Designing a minibinder for a Miltoncostaea ester cyclase

Target ester cyclase: MTTTASDPRAVAAAQLEAFNDEDWDRFAELSHPGIVYTEAGTGRRIEGIEPYLEALREWKVALPDVRGDIRRALAEGGTVAEDVIWRGTQDGPLGTSGRDIAPTGRRIEVTATLWVTVRDGRVADVEHHLDVLTLLAQIGVLGDGEA

Starting binder: GGGFKEVDSLVAMLLNVLLNLKEQGKKELYLRLLEFVVEQYDDEEDFNYFLDNMKAFKKHKVEEYSHDPEKAKDVKEEVDEILKDLKELRKERQ

Co-folded model of the target and the binder:
Amino acid sequence: MTTTASDPRAVAAAQLEAFNDEDWDRFAELSHPGIVYTEAGTGRRIEGIEPYLEALREWKVALPDVRGDIRRALAEGGTVAEDVIWRGTQDGPLGTSGRDIAPTGRRIEVTATLWVTVRDGRVADVEHHLDVLTLLAQIGVLGDGEA
Amino acid sequence: GGGFKEVDSLVAMLLNVLLNLKEQGKKELYLRLLEFVVEQYDDEEDFNYFLDNMKAFKKHKVEEYSHDPEKAKDVKEEVDEILKDLKELRKERQ
Repeated sequence: MTTTASDPRAVAAAQLEAFNDEDWDRFAELSHPGIVYTEAGTGRRIEGIEPYLEALREWKVALPDVRGDIRRALAEGGTVAEDVIWRGTQDGPLGTSGRDIAPTGRRIEVTATLWVTVRDGRVADVEHHLDVLTLLAQIGVLGDGEA
Repeated sequence: GGGFKEVDSLVAMLLNVLLNLKEQGKKELYLRLLEFVVEQYDDEEDFNYFLDNMKAFKKHKVEEYSHDPEKAKDVKEEVDEILKDLKELRKERQ
């Protein structure tokens, strides 16, 4: 009665806090090795814990101080819905393949919804509905229009 | 598998937002983002880099809908229209 007794809401929240704290060992412990991550605003789909961690570290490169705050959450069975606010500053390059958006020093505050599936006490699936348009606007990609 | 590992992650992000703005009829924001792309990938080599990634992106999006030929056709046409718009905007600015 170990992992099957874990509260799915607590597991999902702990995984997000591990990201906030850059505790990648704990993030992996809270995750199924075959975890699937989808990011609706960017179209990304990532399968497996190692490529997922790589992508999360890229976000931390672009926004070294980024943290997600859970505003509210609901859980039913192994499914958790989290209303999250991402806050940070773009003090690093966005994009990692040599043609990136240079650090802007601009703050971001964007809302997201995370649909998290917990199985056997570990996160198996994360569906991330990130407001990418607002993110791009806040870092200045859209010019004067974001005012 | 993974996401778009053959595609620059920033390019994929910009293209997905362009597709969404186009589908939503957000014409002014669509044009502003096109302008950003032309500026960000300004010289010939940078622009060709964007176009090469765009071709790979299109291939992946079409494959994503391999089970639905109508959706595959639609996304292919939408990406091709973005390509046309980018080339026209770049030509206008030269």

All structures and binding outcomes here are computed predictions, not measurements.

Suppose the binder carried S9Y and L33N. Would it be predicted to bind more poorly? Yes, far more poorly, so the starting design remains the incumbent. Ser9 only grazes target Glu58 and Thr96, while Leu33 rests against target Leu142. The variant has no reliable pose to inspect, but polar asparagine plausibly suits that leucine badly.

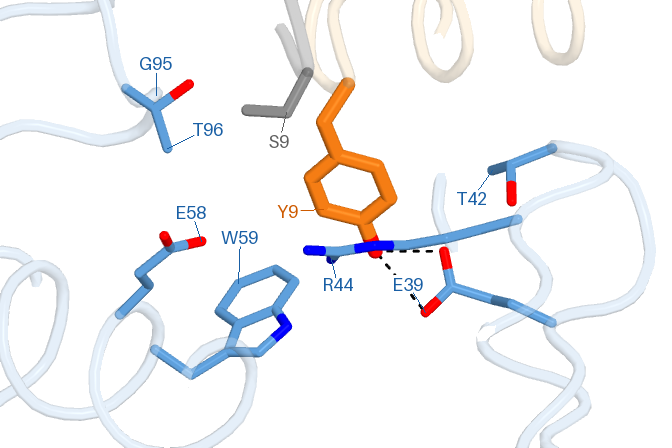
S9Y near target Arg44, Glu58 and Thr96, with the old side chain gray, the new one orange and target residues blue. Here and below, any dashes link polar atoms that lie close in one sampled model; the text follows the consensus of the predictions, so the two can differ.

Is the G3E, D8H, N16T design predicted to be stronger or weaker than the incumbent? Weaker. The pose shifts, and His8 hydrogen-bonds to target Glu58 and Gly95. However, positions 3 and 16 lose their hydrogen bonds to the backbone of target Arg45 and Thr42, respectively, and binder Leu21 leaves target Leu133. These losses may outweigh the gains.

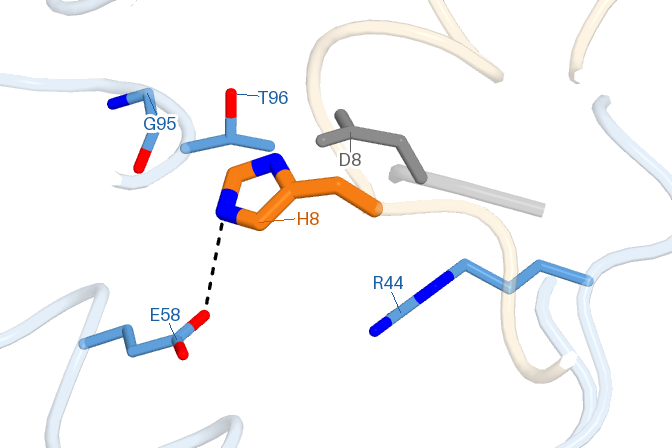
D8H near target Glu58, Gly95 and Thr96, with the old binder laid onto the new pose.

Can S9P with L29E be regarded as beneficial for predicted binding? Yes, and this design becomes the incumbent. Pro9 packs against target Arg44, where serine made only glancing contacts nearby, and Glu29 stays marginal, as leucine was. Binder Val17 gains target Leu133, although Asn16 lets go of target Thr42. Proline may steady the start of the first helix, but neither substitution is tested alone.

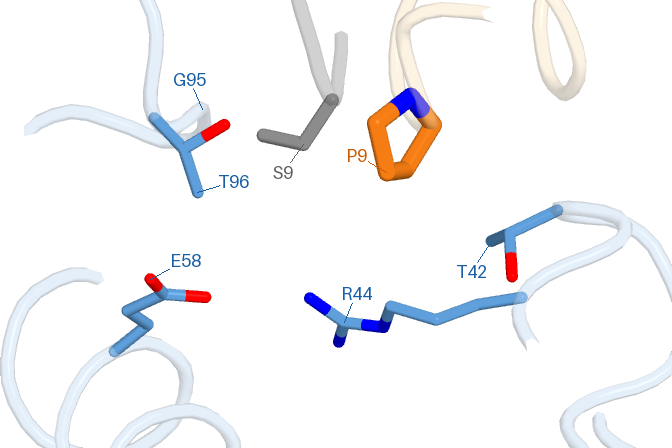
S9P near target Arg44, Glu58 and Thr96.

With L10P and F36L, would modelled binding suffer? Yes, severely, and no dependable pose emerges. Binder Leu10 and Phe36 both cover target Ile101, with Phe36 also reaching target Val141. Shrinking both probably uncovers this hydrophobic patch, and a second consecutive proline may distort the helix.

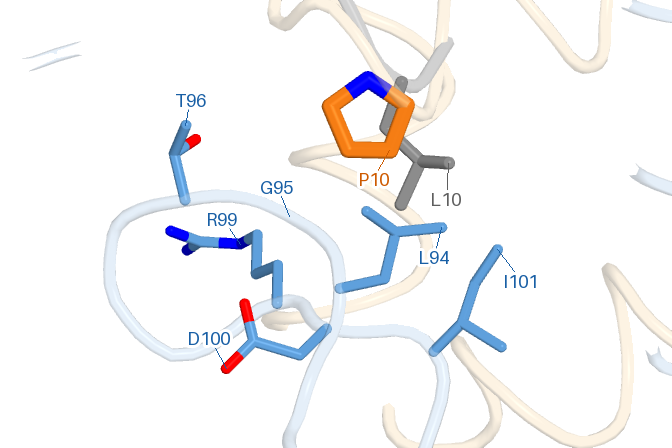
L10P near target Gly95, Asp100 and Ile101.

Do Y41F and E45L make a stronger or weaker binder in the prediction? Much weaker, with no trustworthy pose. Binder Tyr41 lies against target Arg99, and Glu45 brushes it. Removing a hydroxyl and a negative charge may make the surroundings less welcoming to arginine.

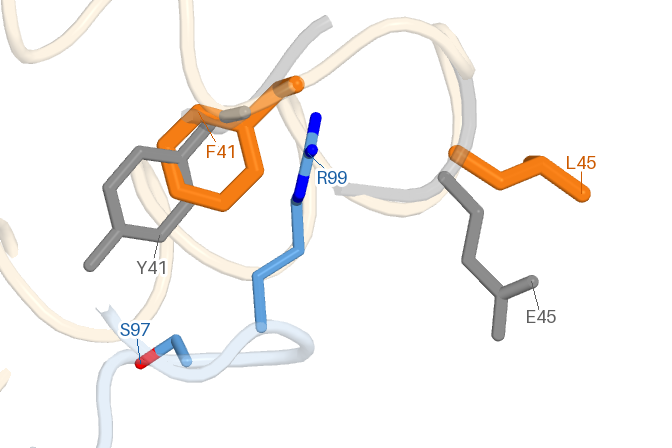
Y41F and E45L near target Ser97 and Arg99.

Are A12M and Y49H expected to help engage the target? No, they are highly detrimental. Ala12 fits against target Thr42 and Tyr49 against target Arg99, whereas both replacements merely skim those partners. Methionine may be awkward here and histidine too small. Binder Asn16 regains target Thr42, without rescuing the design.

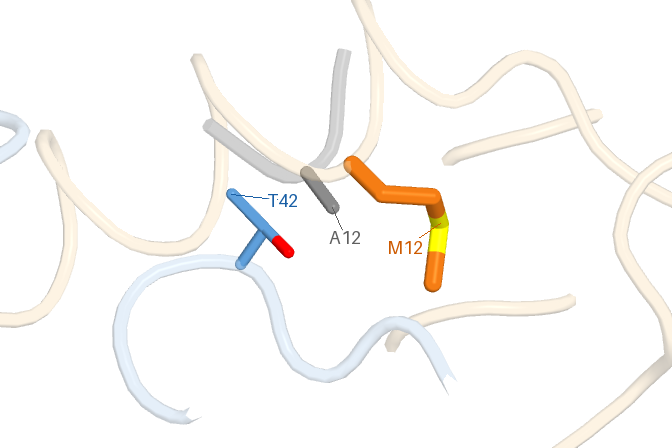
A12M near target Thr42.

Suppose N16L and N20Q were present. Would predicted binding be poorer? No, better, making this the incumbent. Leu16 trades asparagine's hydrogen bond to the backbone of target Gly41 for packing against that glycine and target Val132, a natural partner for a nonpolar side chain. Gln20 just reaches target Leu133, where asparagine had no lasting contact. Binder Phe57 and Lys61 also engage target Thr42 and Gly41, respectively, so the gain may be distributed.

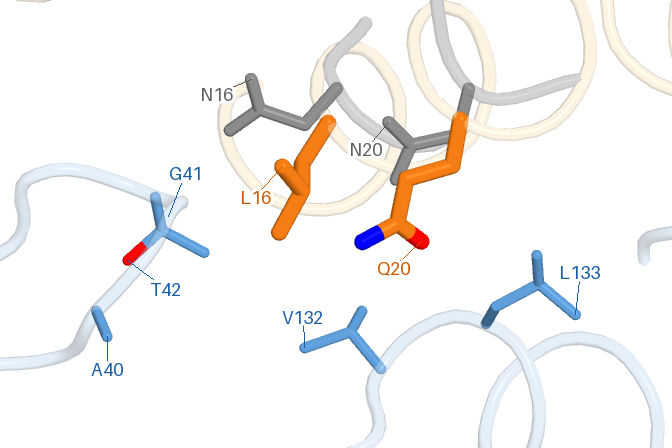
N16L and N20Q near target Gly41, Val132 and Leu133.

Is the V17N, L33E design computed to be stronger or weaker? Far weaker, and it cannot be placed reliably. Val17 nestles among target Val132, Leu133, Leu136 and Leu142, the last shared with binder Leu33. Burying an amide and a carboxylate there probably costs hydration without supplying polar partners.

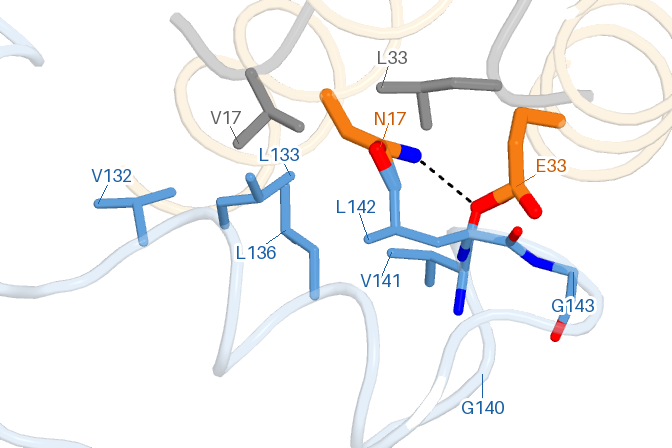
V17N and L33E near target Val132, Leu133, Leu136 and Leu142.

Do E28K, F57W and K61Q together benefit predicted binding? No, they are inconsequential, and the incumbent stays. Position 28 remains away from the target. Trp57 replaces packing on target Thr42 with a hydrogen bond to its backbone, while Gln61 loses lysine's bond to target Gly41. These changes may offset one another.

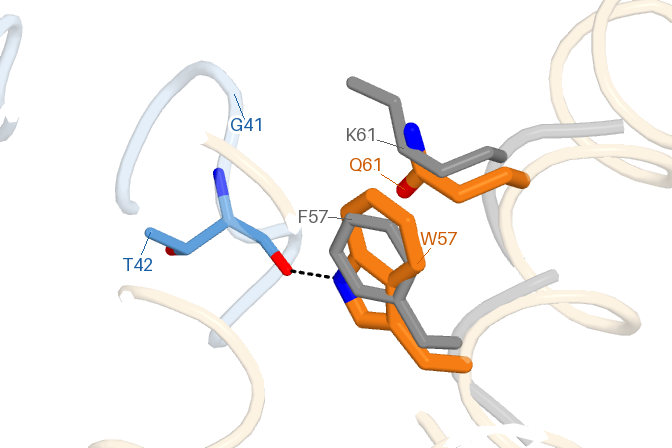
F57W and K61Q near target Gly41 and Thr42.

Would L10Q and Q40D leave a poorer binder in the model? Yes, a far poorer one. Gln10 gains a hydrogen bond to the backbone of target Arg99 but abandons leucine's contact with target Ile101. The shorter Asp40 loses glutamine's bonds to the backbone of target Arg99 and Asp100, and may repel the latter's side chain.

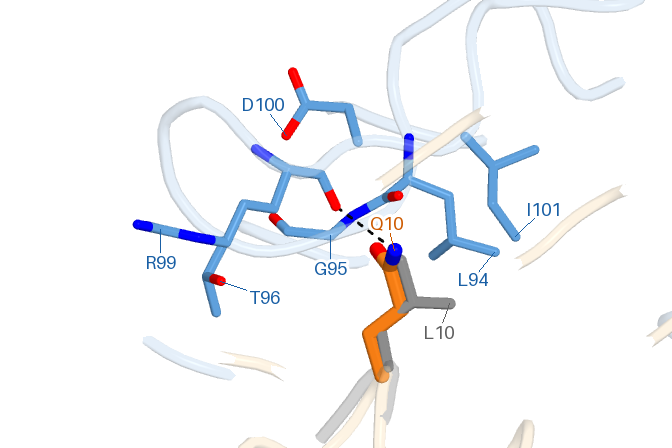
L10Q near target Gly95, Arg99 and Ile101.

Do L33F and F57Y strengthen or weaken predicted binding? They weaken it. Phe33 extends beyond target Leu142 to Leu133, Leu136 and Val141, and Tyr57 keeps target Thr42 while adding a hydrogen bond to target Gly41. The added contacts do not explain the decline, though binder Val17's loss of target Leu136 hints at crowding.

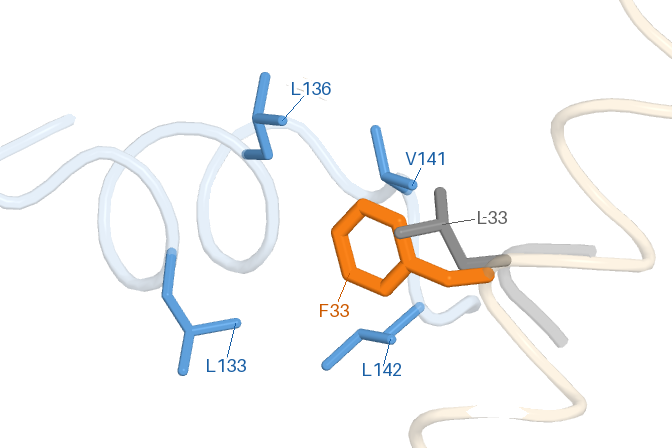
L33F near target Leu133, Leu136, Val141 and Leu142.

Can F4Y and D8Y be considered helpful to modelled binding? No, they are very harmful. Tyr4 settles on target Gly43, where phenylalanine only brushed target Arg45. Tyr8 replaces aspartate's hydrogen bond to target Thr96 with packing. That lost bond may matter, but the contacts hardly explain so large a drop.

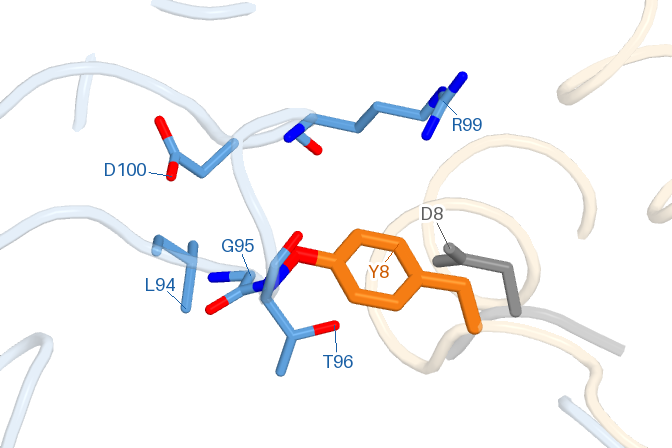
D8Y near target Gly95 and Thr96.

Suppose the binder had A12F and F57W. Would its expected binding decline? Yes. Phe12 spreads from target Thr42 onto Gly41 and Gly43, but position 57 loses the target, binder Leu16 leaves target Val132, and binder Lys61 loses its hydrogen bond. Since Trp57 appeared in an earlier neutral design, the bulky Phe12 may be displacing its neighbors.

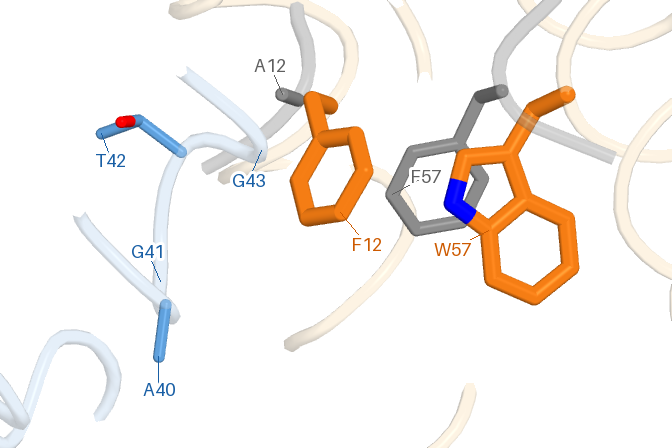
A12F and F57W near target Gly41, Thr42 and Gly43.

Is the D46Q, F57K, K61R design a stronger or weaker predicted binder? Much weaker. Neutral Gln46 still touches target Arg99 but forfeits aspartate's salt bridge, a plausible cause. Lys57 swaps packing on target Thr42 for a hydrogen bond to its backbone, and Arg61 preserves the bond to target Gly41.

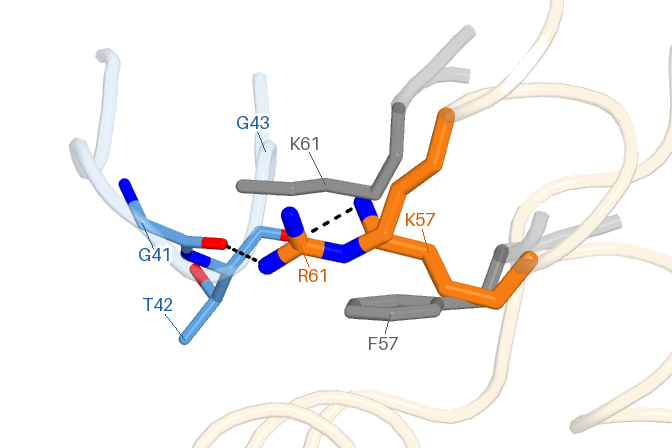
F57K and K61R near target Gly41, Thr42 and Gly43.

Are A12R and L16A beneficial in the prediction? No, they make little difference and are not kept. Arg12 reaches further than alanine, hydrogen-bonding to the backbone of target Thr42 and Gly43. Ala16 meets target Thr42 but gives up target Gly41 and Val132, and binder Phe57 and Lys61 lose their contacts. The new bonds may compensate for these losses.

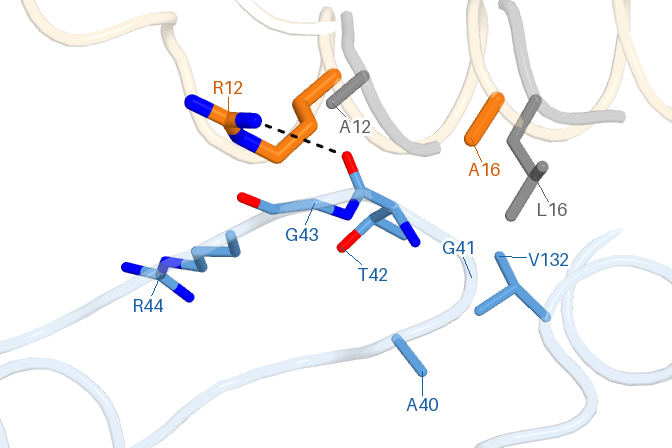
A12R and L16A near target Thr42, Gly43, Arg44 and Val132.

With L21W and F57L, would computed binding deteriorate? Yes, greatly. Trp21 retains leucine's partners, target Leu133 and Leu142, while position 57 moves from target Thr42 to Gly43. Despite gains near the binder's N-terminus, its Val17 loses target Val132 and its Arg32 loses target Leu142, suggesting that tryptophan disturbs the fit.

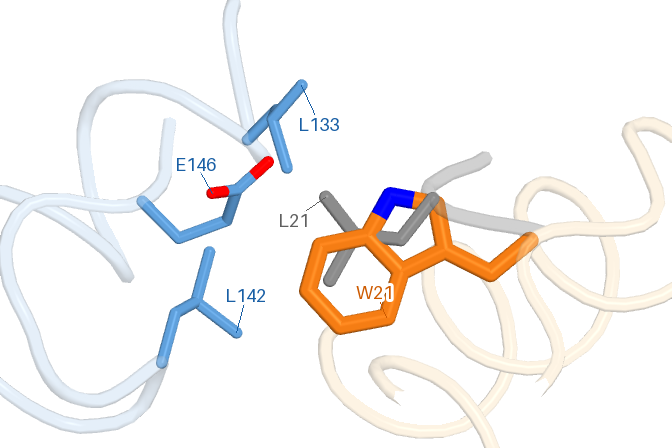
L21W near target Leu133 and Leu142.

Is the L14F, Q40L, V79M design expected to be stronger or weaker? Stronger, and it takes over as incumbent. Phe14 packs against target Ile101 and Leu136, apparently filling hydrophobic space that leucine scarcely reached. Leu40 lies against target Arg99 and Asp100 instead of hydrogen-bonding to their backbone, so those bonds seem dispensable. Position 79 stays outside the interface. No substitution can be credited individually.

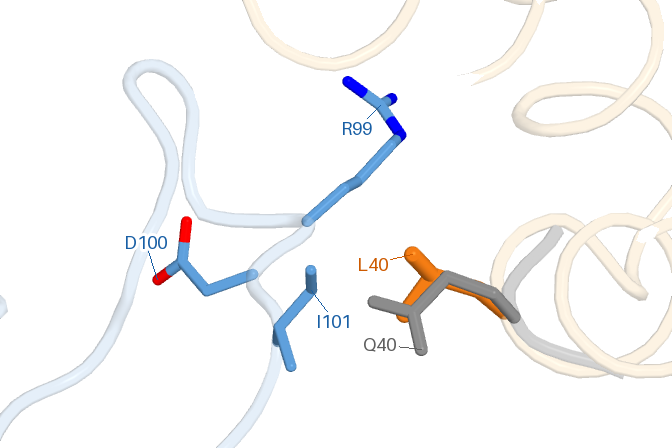
Q40L near target Arg99, Asp100 and Ile101.

Can E6P, V17A and R32K be regarded as beneficial for predicted binding? No, they leave it about level and are not adopted. Pro6 drops a faint contact with target Arg45, Ala17 relinquishes most of valine's packing, and Lys32 keeps target Leu142 but loses the hydrogen bond to target Gly143. Binder Met13 gains target Trp59 and Leu136, perhaps compensating.

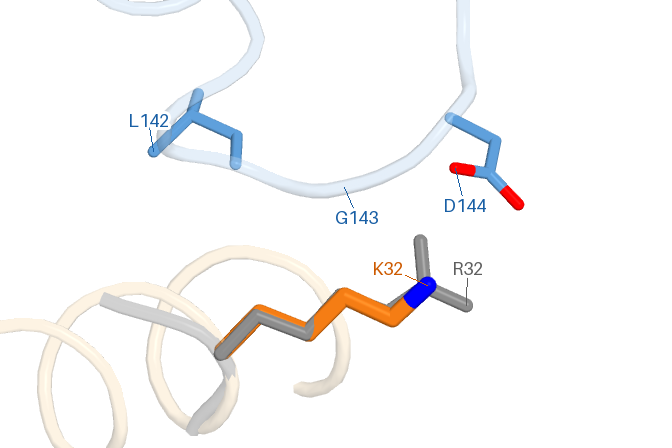
R32K near target Leu142, Gly143 and Asp144.

The best design overall carries S9P, L14F, N16L, N20Q, L29E, Q40L and V79M. It is predicted to bind far better than the starting design, with a confidently modelled interface.

Final binder: GGGFKEVDPLVAMFLLVLLQLKEQGKKEEYLRLLEFVVELYDDEEDFNYFLDNMKAFKKHKVEEYSHDPEKAKDVKEEMDEILKDLKELRKERQ

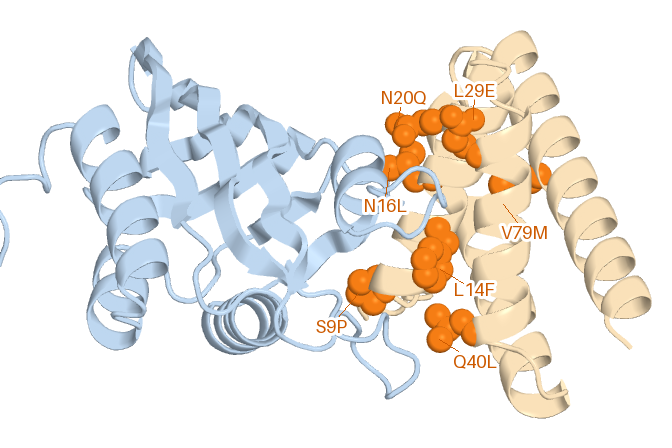
The final complex, with the target pale blue, the binder pale orange and side chains that differ from the start as orange spheres.

For this target, the predictions favor nonpolar coverage of its Ile101, Val132, Leu133, Leu136, Val141 and Leu142, supplied by binder Leu10, Met13, Phe14, Leu16, Val17, Leu21, Leu33 and Phe36. Size matters selectively: phenylalanine at 14 accompanies a gain and alanine at 16 or 17 can be tolerated, whereas designs with larger aromatics at 21 or 33 fare worse.

Around target Arg99, they favor an acidic binder residue at 46, tyrosines at 41 and 49, and leucine at 40. Along the target's Gly41 to Arg44 stretch, they favor binder Pro9, Ala12, Phe57 and Lys61, with some room for alternatives that hydrogen-bond to the target backbone. They disfavor polar residues at binder positions 10, 17 and 33, methionine or phenylalanine at 12, and losing the salt bridge at 46. Because substitutions are always tested in groups, each of these preferences remains an inference.